Researcher: A tryptophan sits amid acidic and hydrophobic side chains at this site on a Sel1 repeat protein from Alphaproteobacteria.

The target is: MSFIAQIDDQMEQIIRLVHVDRAQGLKALQRLAEQGDRSAIDFLGRYLSEEEETTDLALPWLRKADEFASPDAAWNLAMIARGRGSVDEMRHWIDRAADLGEEDAAAIRENNYDVDAFLASLSE

The starting minibinder, 68 residues long, is: MLSNATEEEIVKIVRRYLKYRRYPGGGSPADPRAVFEILLRKVIGDDPEEEEEVWDNIDELEDLVYLR

Predicted starting complex, target first:
Amino acid sequence: MSFIAQIDDQMEQIIRLVHVDRAQGLKALQRLAEQGDRSAIDFLGRYLSEEEETTDLALPWLRKADEFASPDAAWNLAMIARGRGSVDEMRHWIDRAADLGEEDAAAIRENNYDVDAFLASLSE
Amino acid sequence: MLSNATEEEIVKIVRRYLKYRRYPGGGSPADPRAVFEILLRKVIGDDPEEEEEVWDNIDELEDLVYLR
């Protein structure tokens, strides 16, 4: 019995709860993330960053996830910076995501940090 | 008609789309939905009914992305 298997079961239950009863699911998710569960921190940061009105609430969680080298967290921090017009911060987080193995970030860095050009090139 | 390989490619396209859907960029000219519709058609082929089913069920496909 591994610690990871036990955490996976609890996270699965919480994620299912988020989709059935958002308020109760997010409450449970936040409690687990406050206890330091890396999967909960990573998911919570990503989930809260999906809507503009909760993006500021996502930032502390995304920064915590970056501390344990989450490529998704670095990607989302880059996209938040991009949406806010913070070009230098966007490039920093694109570099970080690419270093952590995020494939789109690596390609974007090679293409002069042009996210729009890269996105458009996917359909060519 | 779908194989496991085709379903995996659809899931990959959805995961990629979700990376851009929520952050279209301030003043970005590229529309993520339009780009990923083209990518999806390359995998599904000329099957408008199946294509529409993917977009109609995007929330269920998101569960595949968030489960770890």

Modeller: All structures and outcomes here are computed, and none of these binders has been made or measured. Each variant mutates the binder and is compared with the parent sequence, the best design up to that point.

Researcher: What does K19R+R22H do?

Modeller: It gives a poorer predicted binder, with no reliable pose. In the parent, Lys19 on helix 1 lies against target Trp75 and forms salt bridges with Glu102 and Asp104, while loop residue Arg22 pairs with target Glu50. Histidine is mostly uncharged and arginine is bulkier than lysine, so either mutation could be responsible.

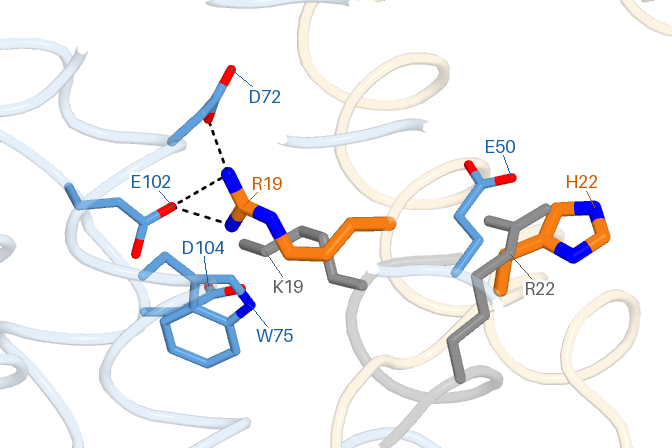
K19R+R22H near target Glu50, Trp75 and Asp104, with old side chains gray, new ones orange and target residues blue. Throughout, dashed lines are the polar contacts of just the one model drawn; the text goes by what most predictions agree on, which may be fewer bonds.

Researcher: And F36W+Y66L?

Modeller: This is a poorer predicted binder too, and its placement is uncertain. Phe36 on helix 2 originally meets target Leu119. Tyr66 on helix 3 rests against target Phe43 and Arg46 and hydrogen-bonds to Glu50, a bond leucine cannot make.

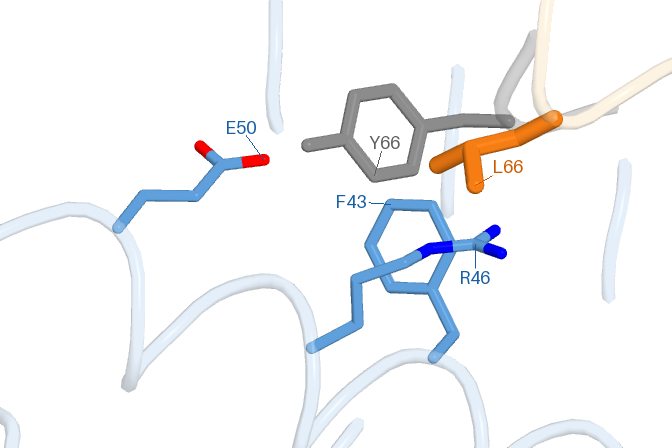
Y66L, overlaid on the parent pose, with target Phe43, Arg46 and Glu50.

Researcher: How about Y20I+P32L?

Modeller: Again a poorer predicted binder, without a trustworthy pose. The parent's Tyr20 and Pro32 both touch target Leu119, and the tyrosine also contacts target Trp75 and hydrogen-bonds to Asp104. Isoleucine may fill that space less well than a flat ring.

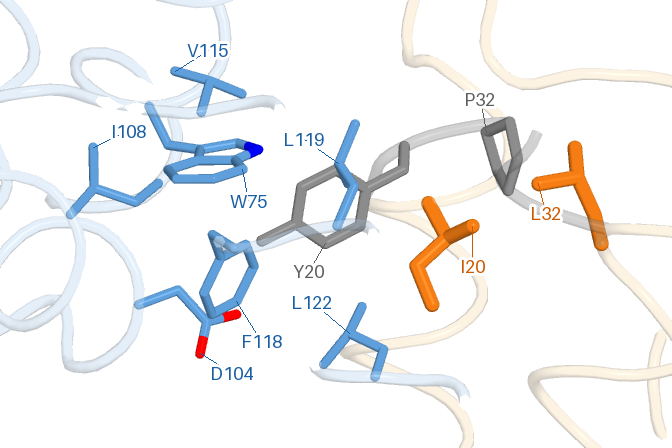
Y20I+P32L with target Trp75, Asp104 and Leu119.

Researcher: What happens with R16S+P24I?

Modeller: Predicted binding is about the same, so the parent stays. Binder Arg16 gives up its salt bridge to target Asp104 and its contact with Leu122, while position 24 has no lasting contact either way. The pose shifts, and new hydrogen bonds from binder Arg22 to target Ser49 and Thr55 may compensate.

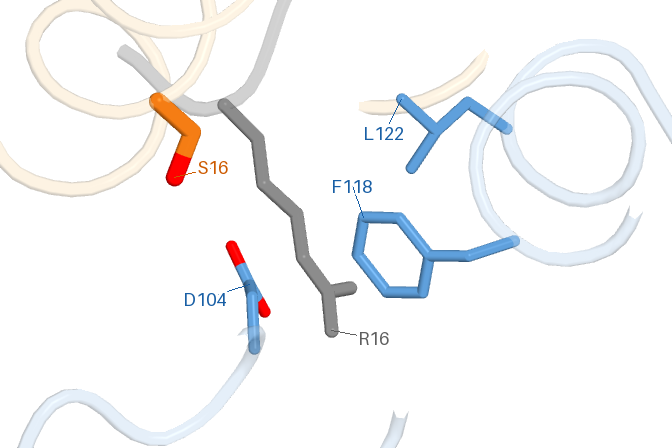
R16S with target Asp104, Phe118 and Leu122.

Researcher: And L18K+P24Q?

Modeller: That is a better predicted binder and becomes the parent sequence. Leu18 has no consistent partner, but Lys18 reaches from helix 1 to form a salt bridge with target Glu50. Binder Arg22 moves its own bridge to target Glu52, and Gln24 grazes target Arg82. Extra positive charge plausibly suits this acidic patch, though neither mutation appears alone.

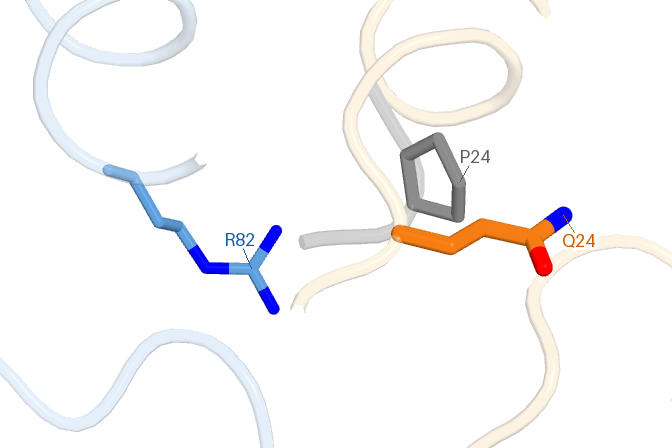
P24Q beside target Arg82.

Researcher: What about Y20L+V35S?

Modeller: The variant is a poorer predicted binder. Leu20 still touches target Trp75 and Leu119 and picks up Leu122, but loses Val115, Phe118 and the Asp104 hydrogen bond. Polar Ser35 loses valine's contact with target Leu119, and the pose shifts. Both mutations probably loosen the hydrophobic fit.

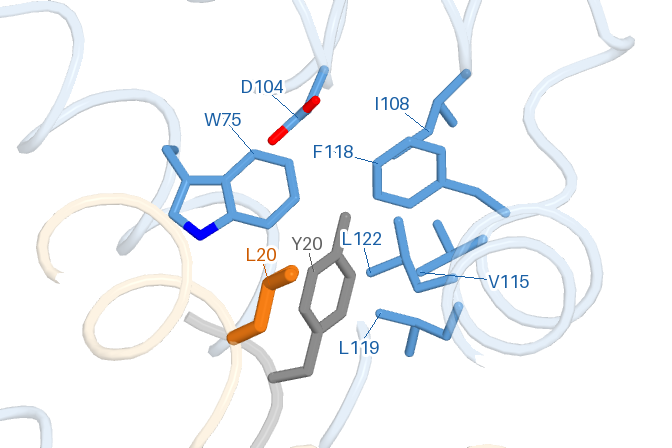
Y20L with target Trp75, Val115, Phe118 and Leu119.

Researcher: How does E7Y+R22G fare?

Modeller: It is a far poorer predicted binder and cannot be placed reliably. Binder Glu7 has no regular target contact, whereas Arg22 engages target Ser49, Glu50, Glu52 and Thr55. Removing the arginine side chain is the likelier cause.

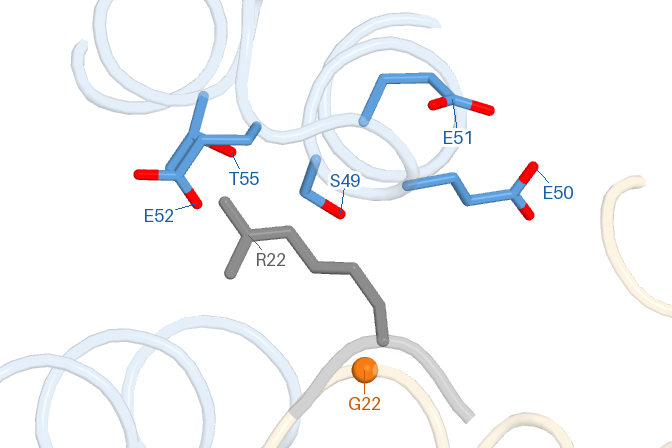
R22G, overlaid on the parent pose, with target Ser49, Glu50, Glu52 and Thr55.

Researcher: And L39P+E60R?

Modeller: A poorer predicted binder results. Pro39 loses leucine's contact with target Leu122 and may distort helix 2. On helix 3, Glu60 lies against target His19, and its replacement puts a positive charge near the target's Arg16, which should repel it.

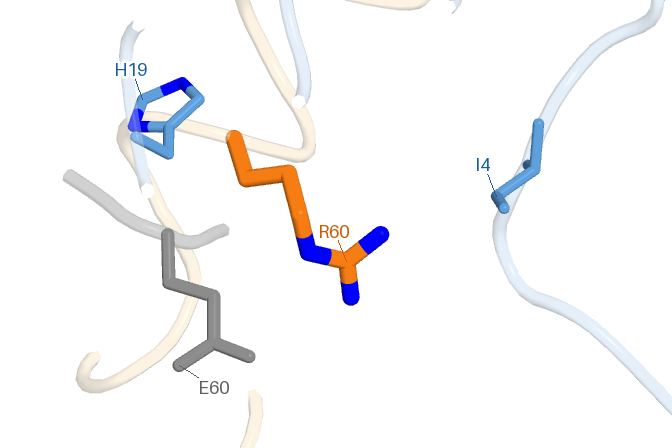
E60R with target Ile4 and His19.

Researcher: What comes of K42R+E62R?

Modeller: It is a comparable predicted binder and is not kept. Where Lys42 only skims the target's C-terminus, Arg42 hydrogen-bonds to the backbone of target Leu122, Ser123 and Glu124. Binder Glu62 pairs with target Arg46 but sits near Glu50, so Arg62 swaps which neighbour attracts and which repels.

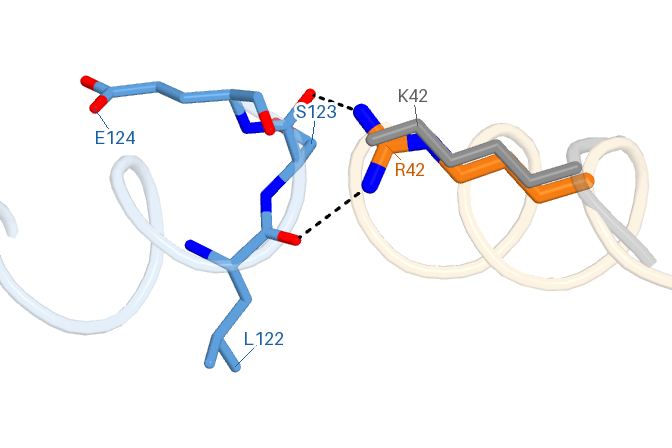
K42R with target Leu122, Ser123 and Glu124.

Researcher: And Y20L+Y23G?

Modeller: That makes a much poorer predicted binder, with no dependable pose. It removes the Tyr20 ring along with loop residue Tyr23, which lies against target Met79 and Ile80. Y20L also features in an earlier loss, but the effects cannot be separated here.

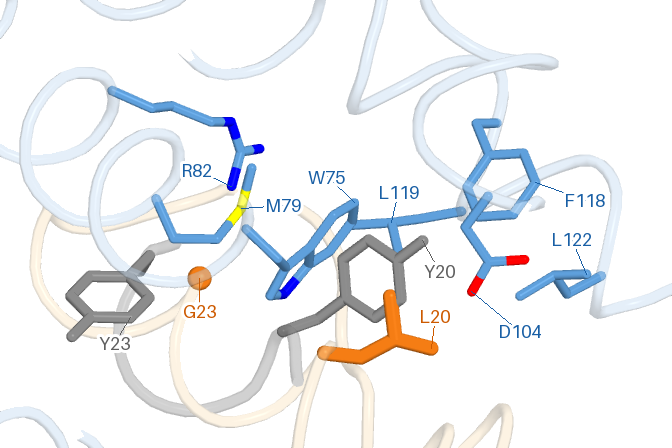
Y20L+Y23G with target Trp75, Met79, Arg82 and Asp104.

Researcher: What about Y20A+S28R?

Modeller: This too is a far poorer predicted binder, its pose unresolved. Alanine cannot cover the target surface that Tyr20 does. Binder Ser28 hydrogen-bonds to target Asp116, and arginine may be too long to substitute despite its complementary charge.

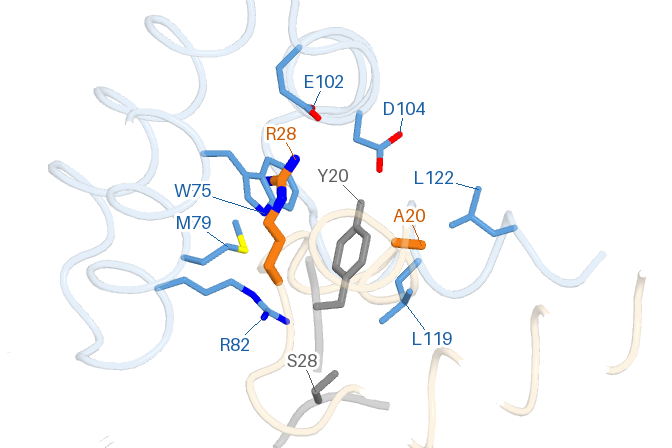
Y20A+S28R, overlaid on the parent pose, with target Trp75, Arg82 and Leu119.

Researcher: How does R16Y+K42Y do?

Modeller: It is a much poorer predicted binder, again without a credible pose. Tyrosine cannot reproduce the salt bridge from binder Arg16 to target Asp104. Yet the R16S variant tolerates that loss, so ring bulk or the change at position 42 may matter more.

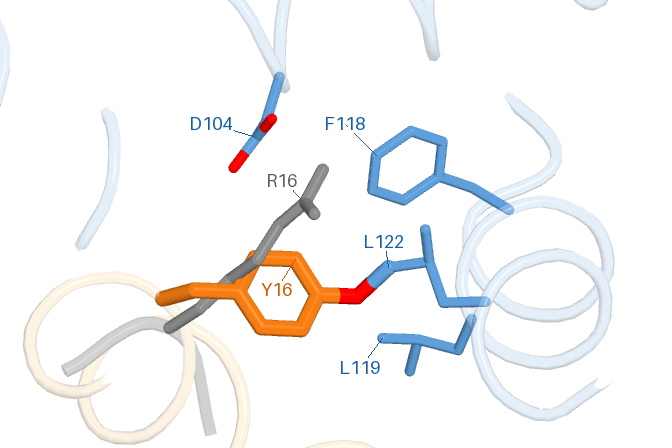
R16Y with target Asp104, Phe118 and Leu122.

Researcher: And K42R+V65F?

Modeller: This one is a better predicted binder, and both mutations carry forward. Arg42 turns lysine's glancing contact into hydrogen bonds with the backbone of target Ser123 and Glu124. Binder position 65 makes no persistent contact before or after. Since K42R+E62R brings no gain, either Arg62 offsets a benefit there or Phe65 helps in a way the contacts do not show.

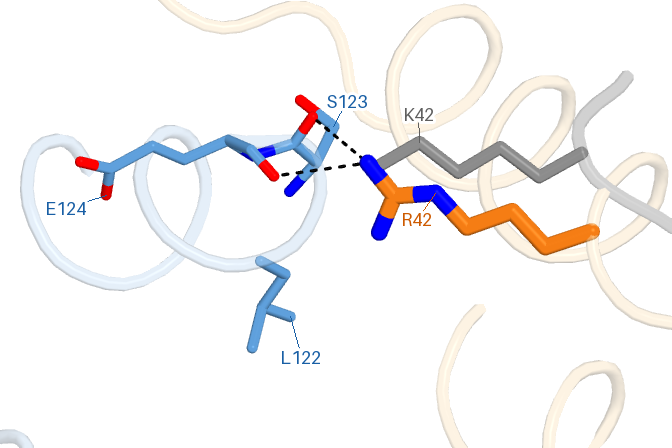
K42R beside target Leu122, Ser123 and Glu124.

Researcher: What does Y23G+A30V do?

Modeller: It yields a better predicted binder, the new parent sequence. Gly23 gives up tyrosine's hydrogen bonds to target Ser49 and only brushes Met79, Arg82 and Gly83. Val30 keeps alanine's contacts with target Leu119 and Ala120 and adds Asp116. The larger valine and a more flexible loop may help, and Tyr23 is evidently dispensable here.

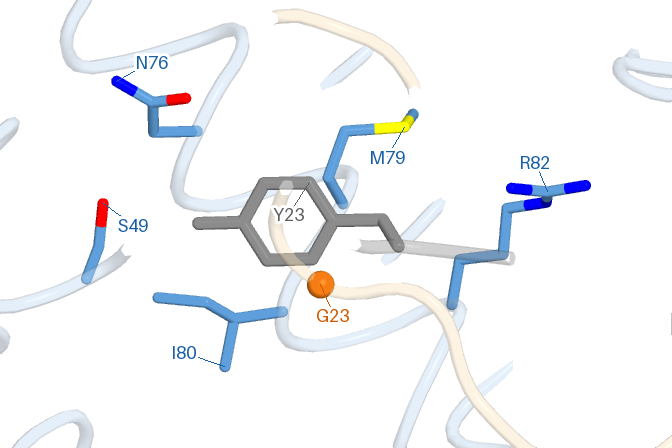
Y23G with target Ser49, Met79, Ile80 and Arg82.

Researcher: And Y20F+E60W?

Modeller: Predicted binding hardly changes, and the parent stays. Phe20 retains all of tyrosine's packing without the hydrogen bond to target Asp104. Trp60 lies against target Arg16 and His19, where Glu60 only grazes the histidine. The ring at position 20 seems more important than its hydroxyl, although Trp60 could mask a cost.

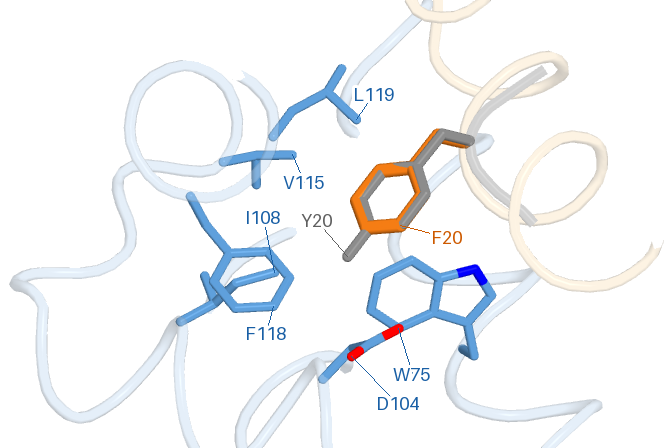
Y20F with target Trp75, Asp104, Phe118 and Leu119.

Researcher: What about R22P+G25P?

Modeller: The result is a far poorer predicted binder. Pro22 loses arginine's salt bridge to target Glu50 and its packing against Arg46. Pro25 meets target Glu52, but binder residues 28 to 30 lose contacts with target Asp116 and Leu119, suggesting a reshaped loop.

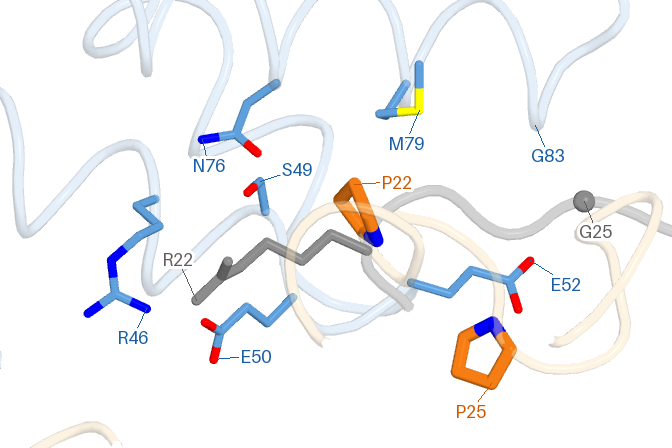
R22P+G25P with target Arg46, Glu50 and Glu52.

Researcher: How does L39E+E60D compare?

Modeller: It is a poorer predicted binder. Asp60 gains a hydrogen bond to target His19, but Glu39 scarcely reaches target Leu122, against which leucine packs. A charge probably suits that hydrophobic spot badly.

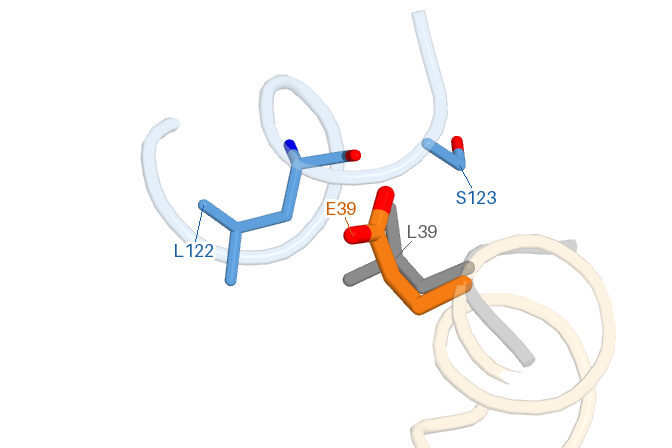
L39E with target Leu122 and Ser123.

Researcher: And G25P+E60W?

Modeller: That pair makes a better predicted binder and is kept. Gly25 only skims target Gly83, whereas Pro25 rests against target Arg82. Trp60 again spreads its broad ring over target Arg16 and His19, and binder Asp63 gains a hydrogen bond to target Tyr47. Either mutation may contribute, and the result points to Pro22 as the problem in R22P+G25P.

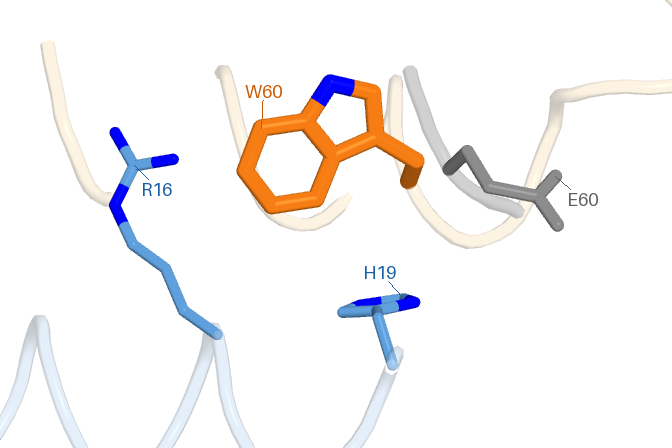
E60W with target Arg16 and His19.

Researcher: What happens with R22P+Q24P?

Modeller: It is a much poorer predicted binder. Pro24 sits more closely against target Arg82 than glutamine does, but Pro22 forfeits the salt bridge to target Glu50, and binder Arg15 loses its bridge to target Asp72. Lost charge and a stiffened loop are both plausible causes.

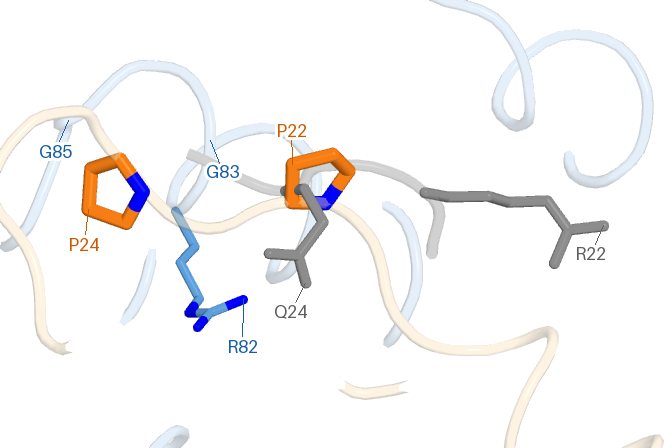
R22P+Q24P, with the parent overlaid on the new pose, near target Arg82, Gly83 and Gly85.

Researcher: Which design is best overall?

Modeller: The one carrying L18K+Y23G+P24Q+G25P+A30V+K42R+E60W+V65F. It is a far better predicted binder than the start, with a confidently modelled interface.

Its sequence is: MLSNATEEEIVKIVRRYKKYRRGQPGGSPVDPRAVFEILLRRVIGDDPEEEEEVWDNIDWLEDLFYLR

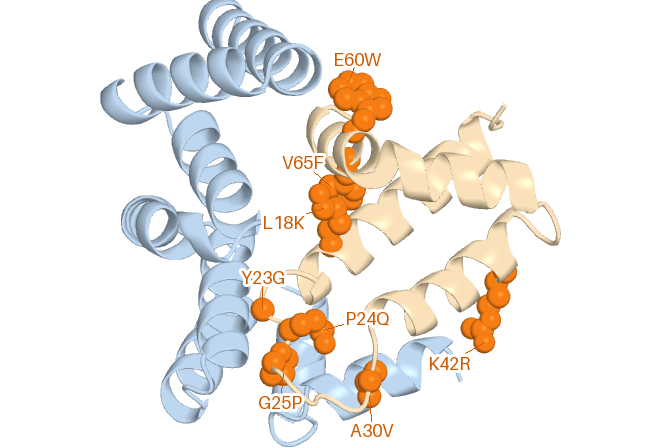
The final complex, with the target pale blue, the binder pale orange and side chains that differ from the start as orange spheres.

Researcher: So what does this target want from a binder?

Modeller: The predictions favor an aromatic ring at binder position 20, against target Trp75, Val115, Phe118 and Leu119. Nearby, hydrophobic side chains at 30, 35, 36 and 39 cover target Leu119 and Leu122. Positive residues answer the acidic patches: Lys19 faces target Glu102 and Asp104, while Lys18 and Arg22 face target Glu50. At the edges, the favored design has Arg42 bonding to the target's C-terminal backbone, Pro25 against target Arg82, Trp60 over target Arg16 and His19, and Tyr66 against target Phe43.

The predictions disfavor small or aliphatic residues at 20, replacing Arg22, proline or glutamate at 39, and positive charge at 60. Because the mutations all come in pairs, each of these preferences remains an inference.